# Fitting a nanobody to a STAS-like domain

Covering a protein surface means taking water away from its polar groups and offering something as good in return. The site considered here, on a STAS-like domain-containing protein from Pseudomonadota, mixes loops with helices and aromatic side chains with charged ones, so a binder has to match both shape and polarity. The binder is a 117-residue nanobody.

Target sequence: MNVGSISVTKQFSEYPAGRYRQDGKFSGEVFRDDLLAPSLKRHDVVEIDLDGAMGYGSSFLEEAFGGLVRKHHMDPKSLRKQLRFKSNDEPSLVDEIWVYIDDARA

Starting nanobody: EVQLVESGGGLVQTGGSLRLSCTASGSILSFLVIGWYRQVPGTQYELVAGISRRGKLKYEDSVKGRFTISRDNAKNTLYLQMNSLKPEDTGMYYCAGIHYDSGALSWGQGTQVTVSS

The two are predicted to dock like this:
Amino acid sequence: MNVGSISVTKQFSEYPAGRYRQDGKFSGEVFRDDLLAPSLKRHDVVEIDLDGAMGYGSSFLEEAFGGLVRKHHMDPKSLRKQLRFKSNDEPSLVDEIWVYIDDARA
Amino acid sequence: EVQLVESGGGLVQTGGSLRLSCTASGSILSFLVIGWYRQVPGTQYELVAGISRRGKLKYEDSVKGRFTISRDNAKNTLYLQMNSLKPEDTGMYYCAGIHYDSGALSWGQGTQVTVSS
Repeated sequence: MNVGSISVTKQFSEYPAGRYRQDGKFSGEVFRDDLLAPSLKRHDVVEIDLDGAMGYGSSFLEEAFGGLVRKHHMDPKSLRKQLRFKSNDEPSLVDEIWVYIDDARA
Repeated sequence: EVQLVESGGGLVQTGGSLRLSCTASGSILSFLVIGWYRQVPGTQYELVAGISRRGKLKYEDSVKGRFTISRDNAKNTLYLQMNSLKPEDTGMYYCAGIHYDSGALSWGQGTQVTVSS
């Protein structure tokens, strides 16, 4: 099993914010396209460490994760097998992310 | 649109204390991160202290142990308690926050802090 890992604070930003690339270099679209989607295409499992950031806004999370379905045409059922989350700071983020992924198919 | 209004600035002697307040026109929990920035005219803004929606704190190294950020959610007010003030703390202090939903930034108009030797 090939396992990738992404630490948002170490590899992206302590202050992720915004939806689209034009909103800033630490936006959801940038995270999705530059880090998240490439890792998902390269690995069987990707572990995402959400701890340490100052927080995550809804537009960031929806674009980063819902956009996997909308823009990268990934299947939510497959993503549930492939994505793992570490979110001890705010465990409810994981549930919120799965709502965005599931809703993007509809 | 949530507006931010600062108060509590003034003139104080070295070693003195001030408490800044920042009142939001709506829910202060609409901000993902809200905090205080300061500027001496003609210089860049620098972060002084910030507090996240869930209570995570960040302080600039030069103010650690002297300044305390806090929030009263029922009053939609952010505070900065400034103790052991030094002349280099002199500047315009701004309340600013990143909105949870949009990621947009809101700024207040600022309140002046002047520390005399």

All structures, and all verdicts on whether binding rises or falls, come from computation rather than measurement. Residues are numbered sequentially along each chain, not by an antibody scheme. Each round mutates the template, the best nanobody so far, which at first has no reliably modelled position on the target.

## The CDR1 and CDR3 loops

Round 1 tests V33I/S102L, and the prediction is a loss in affinity. Both mutations add hydrophobic bulk, in CDR1 and CDR3 respectively. Neither variant nor template docks convincingly, so no contact explains the result, and the starting sequence stays.

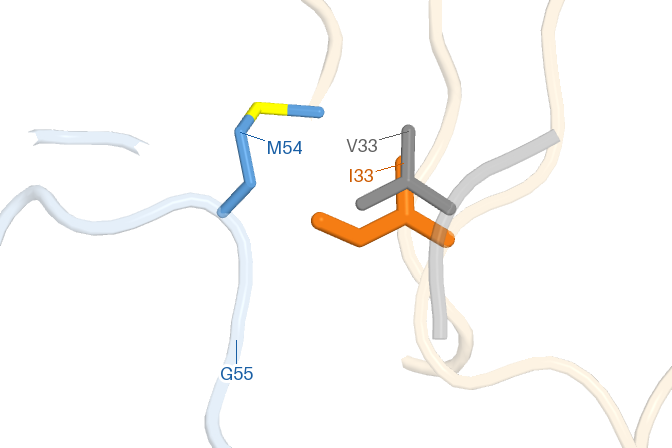
V33I near target Met54 and Gly55, with the old side chain gray, the new one orange and target residues blue. Each close-up shows one of several predicted models, with close polar atoms joined by dashes; the discussion ignores those that don't recur across predictions.

In round 2, modelled binding after D101L/S102D moves downward. The pair shifts a negative charge one step along CDR3 and leaves a leucine in its place. Again there is no dependable pose to interpret, and the template is unchanged.

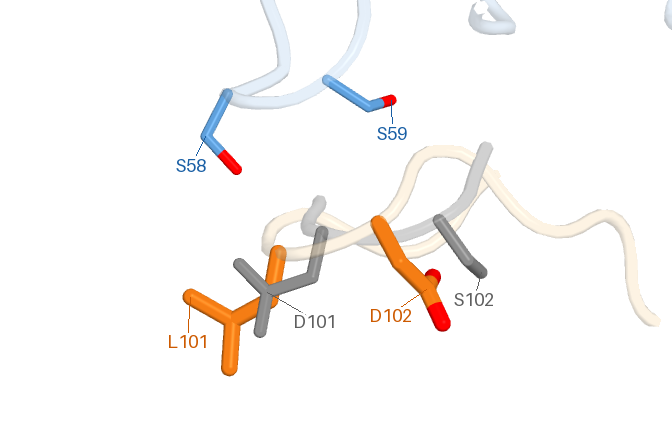
D101L/S102D near target Ser58 and Ser59.

In round 3, predicted affinity after L32V/S102T stands above that of the template. A defined complex now appears: binder Val32 rests on target Gly55 and Tyr56, while the backbone of binder Thr102 hydrogen-bonds to target Ser59. A compact valine plausibly suits a glycine-rich loop, where close approach is possible, though either mutation could be responsible. Both are carried forward.

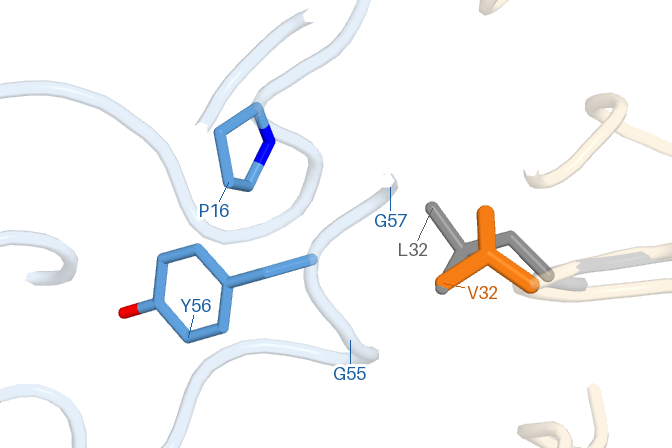
L32V with target Pro16, Gly55, Tyr56 and Gly57.

## CDR2 and the target's Met54 loop

Round 4 puts R54I/K58R on the binder, and computed binding is sharply up. Ile54 lies against target Glu90, as the arginine did. Arg58 keeps the lysine's salt bridge to target Glu14 and its packing on target Met54, and adds a hydrogen bond to the backbone of target Gly52. Binder Lys56 also gains one to the backbone of target Ala53.

Arginine's broad guanidinium group can serve several acceptors at once, which may account for the gain, although the mutations are not tested separately. This becomes the template.

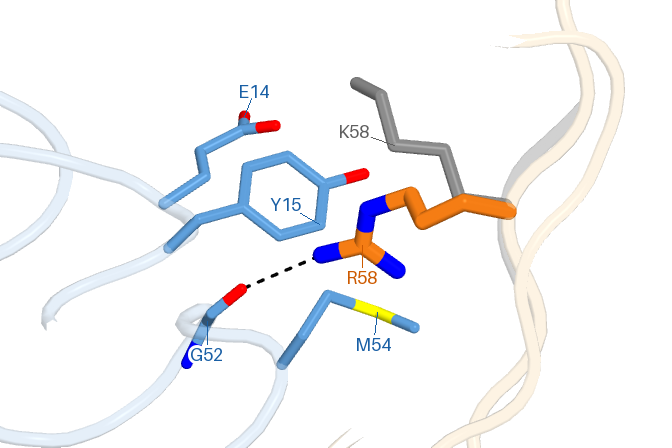
K58R with target Glu14, Tyr15, Gly52 and Met54.

In round 5, the I54Y/Y100K substitutions are predicted to reduce affinity greatly. In the template, binder Tyr100 packs on target Gly57 and Ser58, pairs backbones with that serine and hydrogen-bonds to target Glu96. The variant has no trustworthy pose and is dropped. Lysine may be a poor stand-in for a flat ring, or tyrosine may fit badly where Ile54 meets target Glu90.

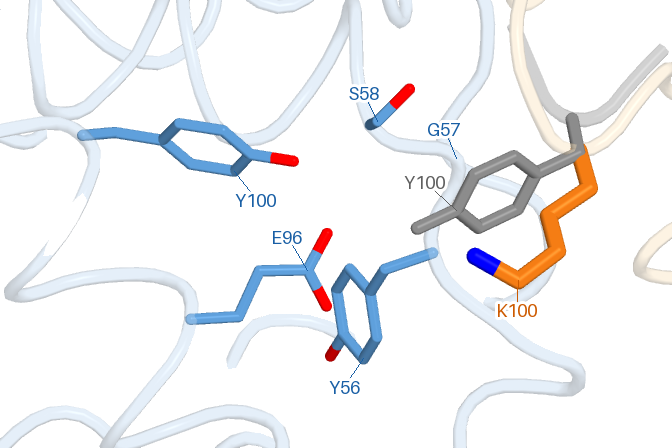
Binder Y100K with target Tyr56, Gly57, Ser58, Glu96 and Tyr100.

Round 6 tests G50A/S52K, and the prediction is a large loss in affinity. Binder Gly50 grazes target Met54 and binder Ser52 packs against it, but with both enlarged the complex is no longer defined. A long, charged lysine may be hard to house beside the methionine. The template stands.

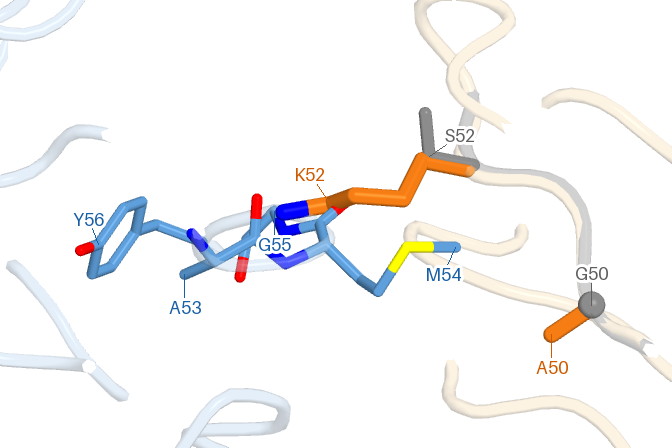
G50A/S52K laid onto the template's pose, with target Ala53, Met54, Gly55 and Tyr56.

In round 7, modelled binding after I51V/Y100N moves steeply downward. Binder Ile51 only brushes target Met54, so suspicion falls on the loss of binder Tyr100, whose ring and reach asparagine cannot reproduce. With no reliable pose for the variant, that remains an inference. The pair is discarded.

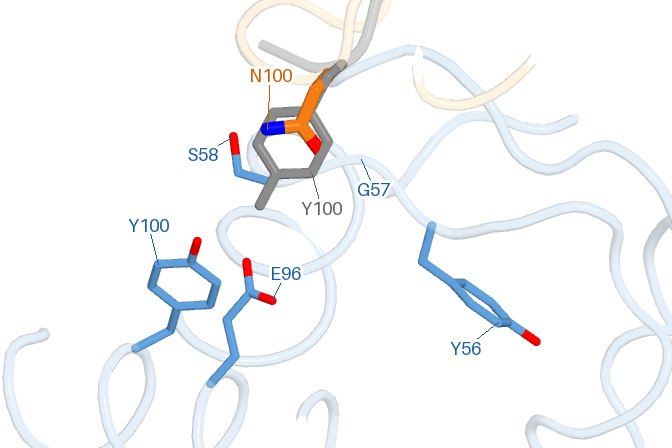
Binder Y100N with target Tyr56, Gly57, Ser58, Glu96 and Tyr100.

In round 8, predicted affinity after G50M/D101L stands far below that of the template. Binder Met50 adds packing on target Tyr15 and Met54, but Leu101 hardly reaches target Ser58 and Ser59, losing the bond that the aspartate's backbone made to Ser59. Binder Arg58 trades its bond to target Gly52 for one to Tyr15. The extra packing apparently fails to offset these disturbances, and neither mutation is kept.

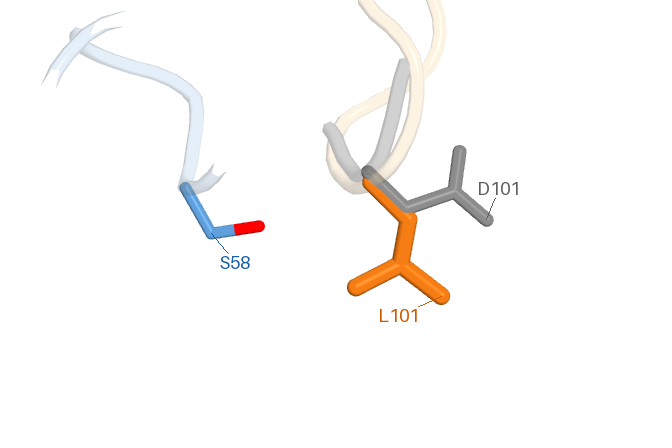
D101L beside target Ser58.

Round 9 puts V32Y/I54V on the binder, and computed binding is sharply down. The template packs Val32 on target Gly55 and Tyr56 and Ile54 on target Glu90, whereas the variant cannot be placed with confidence. Tyrosine may be too large for the valine's seat, though the shortened residue 54 could contribute. The template is retained.

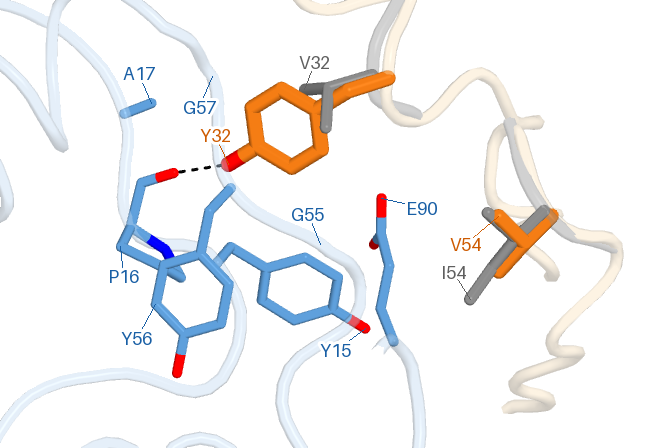
V32Y/I54V with target Tyr15, Pro16, Ala17, Gly55, Tyr56, Gly57 and Glu90.

In round 10, the I54V/R58E substitutions are predicted to reduce affinity greatly. Val54 still meets target Glu90. Binder Glu58 keeps the packing on target Met54 and bonds to Tyr15, but loses the Gly52 bond and puts a negative charge beside target Glu14, where there had been a salt bridge. Binder Lys56 also lets go of target Ala53 and Asp89. Charge repulsion is the likeliest cause, and the variant is set aside.

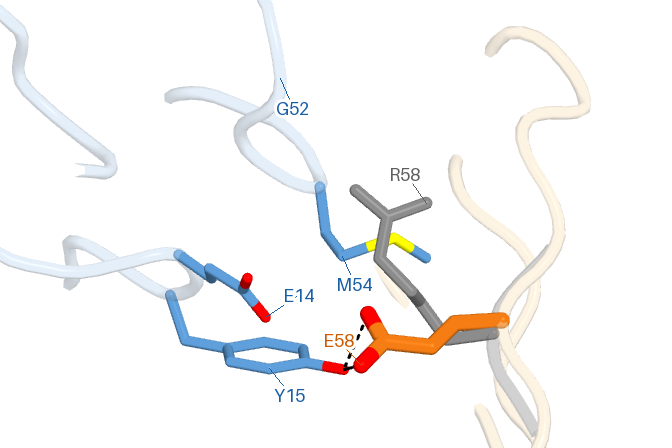
R58E with target Glu14, Tyr15, Gly52 and Met54.

## CDR3 and the target's Ser58 helix

Round 11 tests I98D/T102L, and the prediction is a gain in affinity. Binder Ile98 simply packed on target Ala17. Asp98 instead hydrogen-bonds to the backbones of target Gly18, Ser58, Ser59 and Phe60, bonds to the Ser59 side chain and packs on Gly57. Target Ser58 to Phe60 begin a helix, where backbone NH groups lack partners, so the carboxylate probably acts as a helix cap. The backbone bond from binder residue 102 moves from target Ser59 to Ser58.

The pose shifts as well. The backbones of binder Ile34 and Gly35 now bond to target Tyr15, and binder Val32 extends to target Gly57. Binder Lys56 gives up target Ala53 and Asp89, and binder Arg58 loses its bond to target Gly52. Both mutations enter the template, with the credit undivided.

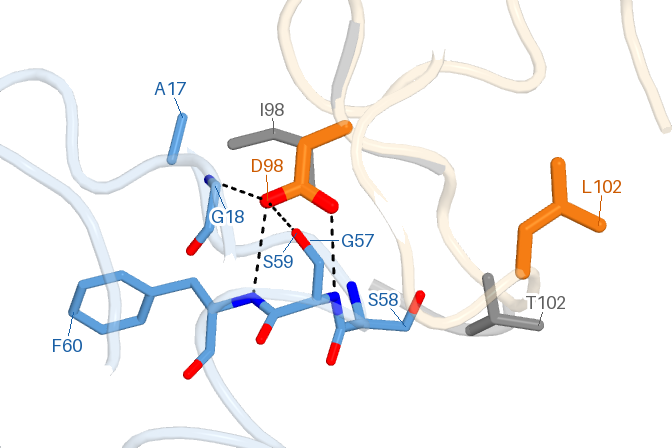
I98D/T102L, the old binder laid onto the new pose, with target Ala17, Gly18, Gly57, Ser58, Ser59 and Phe60.

In round 12, modelled binding after V32S/G103N moves steeply downward. Binder Ser32 only skims the target loop on which valine packed. Asn103 keeps the glycine's backbone bond to target Arg19 and reaches Ser58 through its side chain instead. New contacts form along target Ala53 to Gly55, but both CDR1-side backbone bonds to target Tyr15 vanish, as does the packing of binder Leu47 on target Phe26. Serine may be too small and polar to seat CDR1, and the pair is dropped.

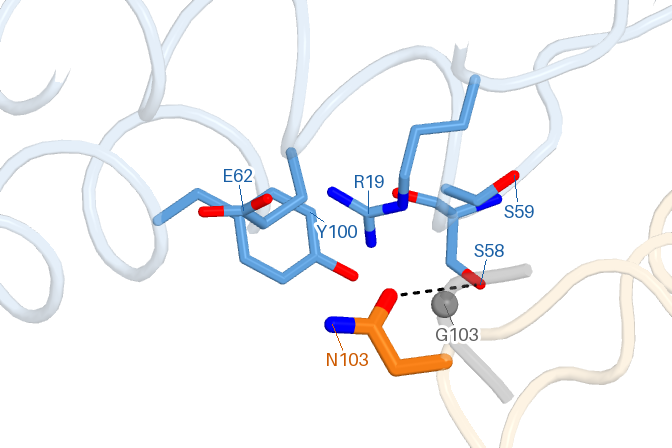
G103N with target Arg19, Ser58, Ser59, Glu62 and Tyr100.

In round 13, predicted affinity after L57I/G103L stands above that of the template. Binder residue 57 has only a glancing contact with target Met54 in either form. Leu103 preserves the backbone bonds to target Arg19 and Ser58 and adds packing on target Ser58, Glu62 and Tyr100, while binder Asp101 loses a backbone bond to that serine. Covering surface that glycine left bare is the more likely source of the gain. Both mutations are kept.

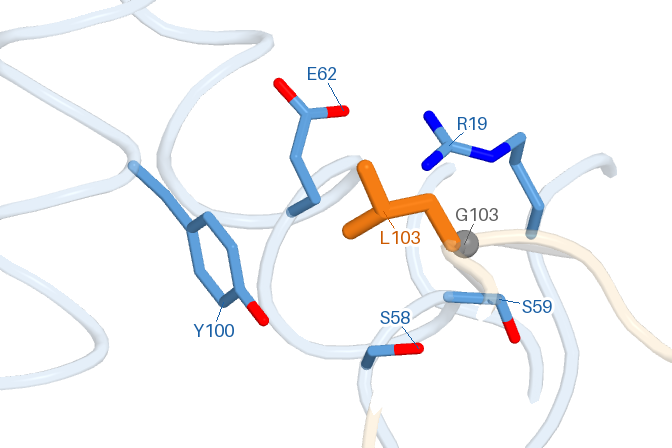
G103L with target Arg19, Ser58, Ser59, Glu62 and Tyr100.

Round 14 puts I54R/D98I on the binder, and computed binding is sharply down. Both positions revert to their starting residues, and the pose becomes uncertain. Binder Ile54 has no steady target contact in this template, whereas Asp98 holds the helix start through bonds that an isoleucine side chain cannot make. Losing the aspartate is the probable cause, and the template stands.

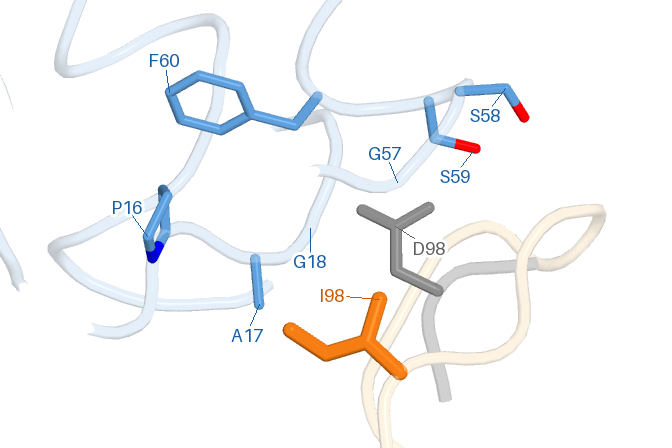
D98I with target Pro16, Ala17, Gly18, Gly57, Ser58, Ser59 and Phe60.

In round 15, the D98I/Y100V substitutions are predicted to reduce affinity greatly. Binder Tyr100 by now has only slight contact with target Ser58, Glu96 and Tyr100, so the missing carboxylate again best explains the lack of a defined complex. Earlier templates did dock with Ile98, which suggests that the shifted pose has come to depend on aspartate. The variant is not kept.

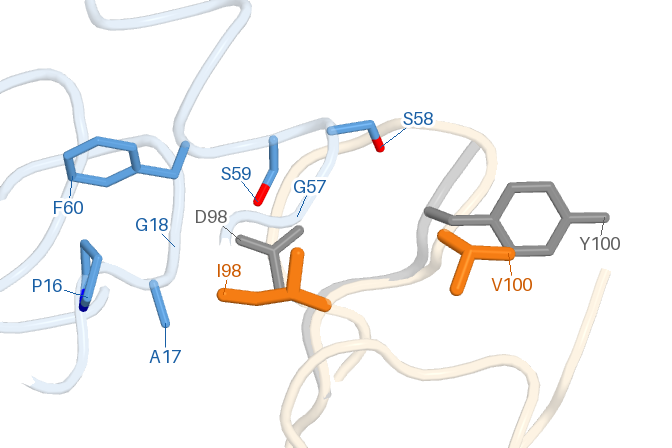
D98I/Y100V laid onto the template's pose, with target Pro16, Ala17, Gly18, Gly57, Ser58, Ser59 and Phe60.

## Around the target's Tyr15

Round 16 tests G50S/D101Y, and the prediction is a large loss in affinity. Binder Gly50 lightly touches target Tyr15 and Met54, and Asp101 lightly touches target Ser58, yet the variant has no dependable pose. Such faint contacts do not explain the result, though either residue may help shape its loop. The template is unchanged.

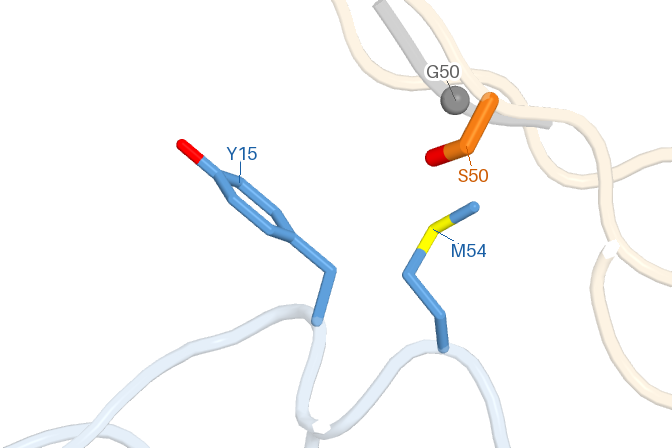
G50S with target Tyr15 and Met54.

In round 17, modelled binding after I34D/L57V's equivalent on this template, I34D/I57V, moves steeply downward. Binder Val57 grazes target Met54 much as isoleucine did, but Asp34 loses the backbone bond to target Tyr15, as does neighbouring Gly35. Binder Val33 slides from target Met54 to Gly55, and Leu103 loses its bond to target Ser58, despite new packing by binder Leu102 on target Glu62 and Tyr100. Position 34 usually points into a nanobody's core, so a charge there may distort the strand. The pair is discarded.

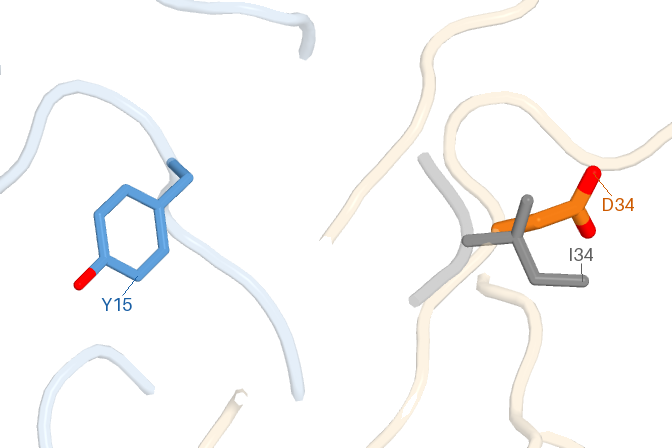
I34D beside target Tyr15.

## The assembled interface

The best design is the template from round 13, which carries L32V/R54I/L57I/K58R/I98D/S102L/G103L relative to the start. It is predicted to bind far better, with a confidently modelled interface.

Final nanobody: EVQLVESGGGLVQTGGSLRLSCTASGSILSFVVIGWYRQVPGTQYELVAGISRIGKIRYEDSVKGRFTISRDNAKNTLYLQMNSLKPEDTGMYYCAGDHYDLLALSWGQGTQVTVSS

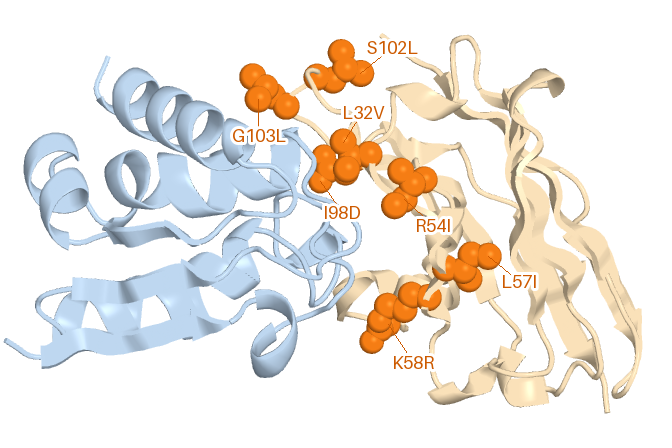
The whole final complex, with the target pale blue, the binder pale orange and side chains that differ from the start as orange spheres.

Mutations always come in pairs here, so preferences at single positions are inferred. The predictions favor an aspartate at binder position 98 to cap the target helix beginning at Ser58, supported by backbone bonds from binder His99, Leu102 and Leu103. They favor leucine at binder position 103, against target Glu62 and Tyr100, and a compact hydrophobic residue at binder position 32, on target Gly55 to Gly57.

Target Tyr15 takes backbone bonds from binder Ile34 and Gly35 and packing from Val33 and Leu47. Target Met54 is surrounded by binder Val33, Ser52, Lys56 and Arg58. Further out, binder Gln44 bonds to the backbone of target Arg21, and binder Leu105 and Trp107 cover target Asp23.

On the binder, the predictions argue against an acid at position 34 or 58, tyrosine or serine at 32, and a return to isoleucine at 98. Every variant that replaces binder Gly50, Tyr100 or Asp101 also fares worse, so those residues are best left alone until they are tested singly.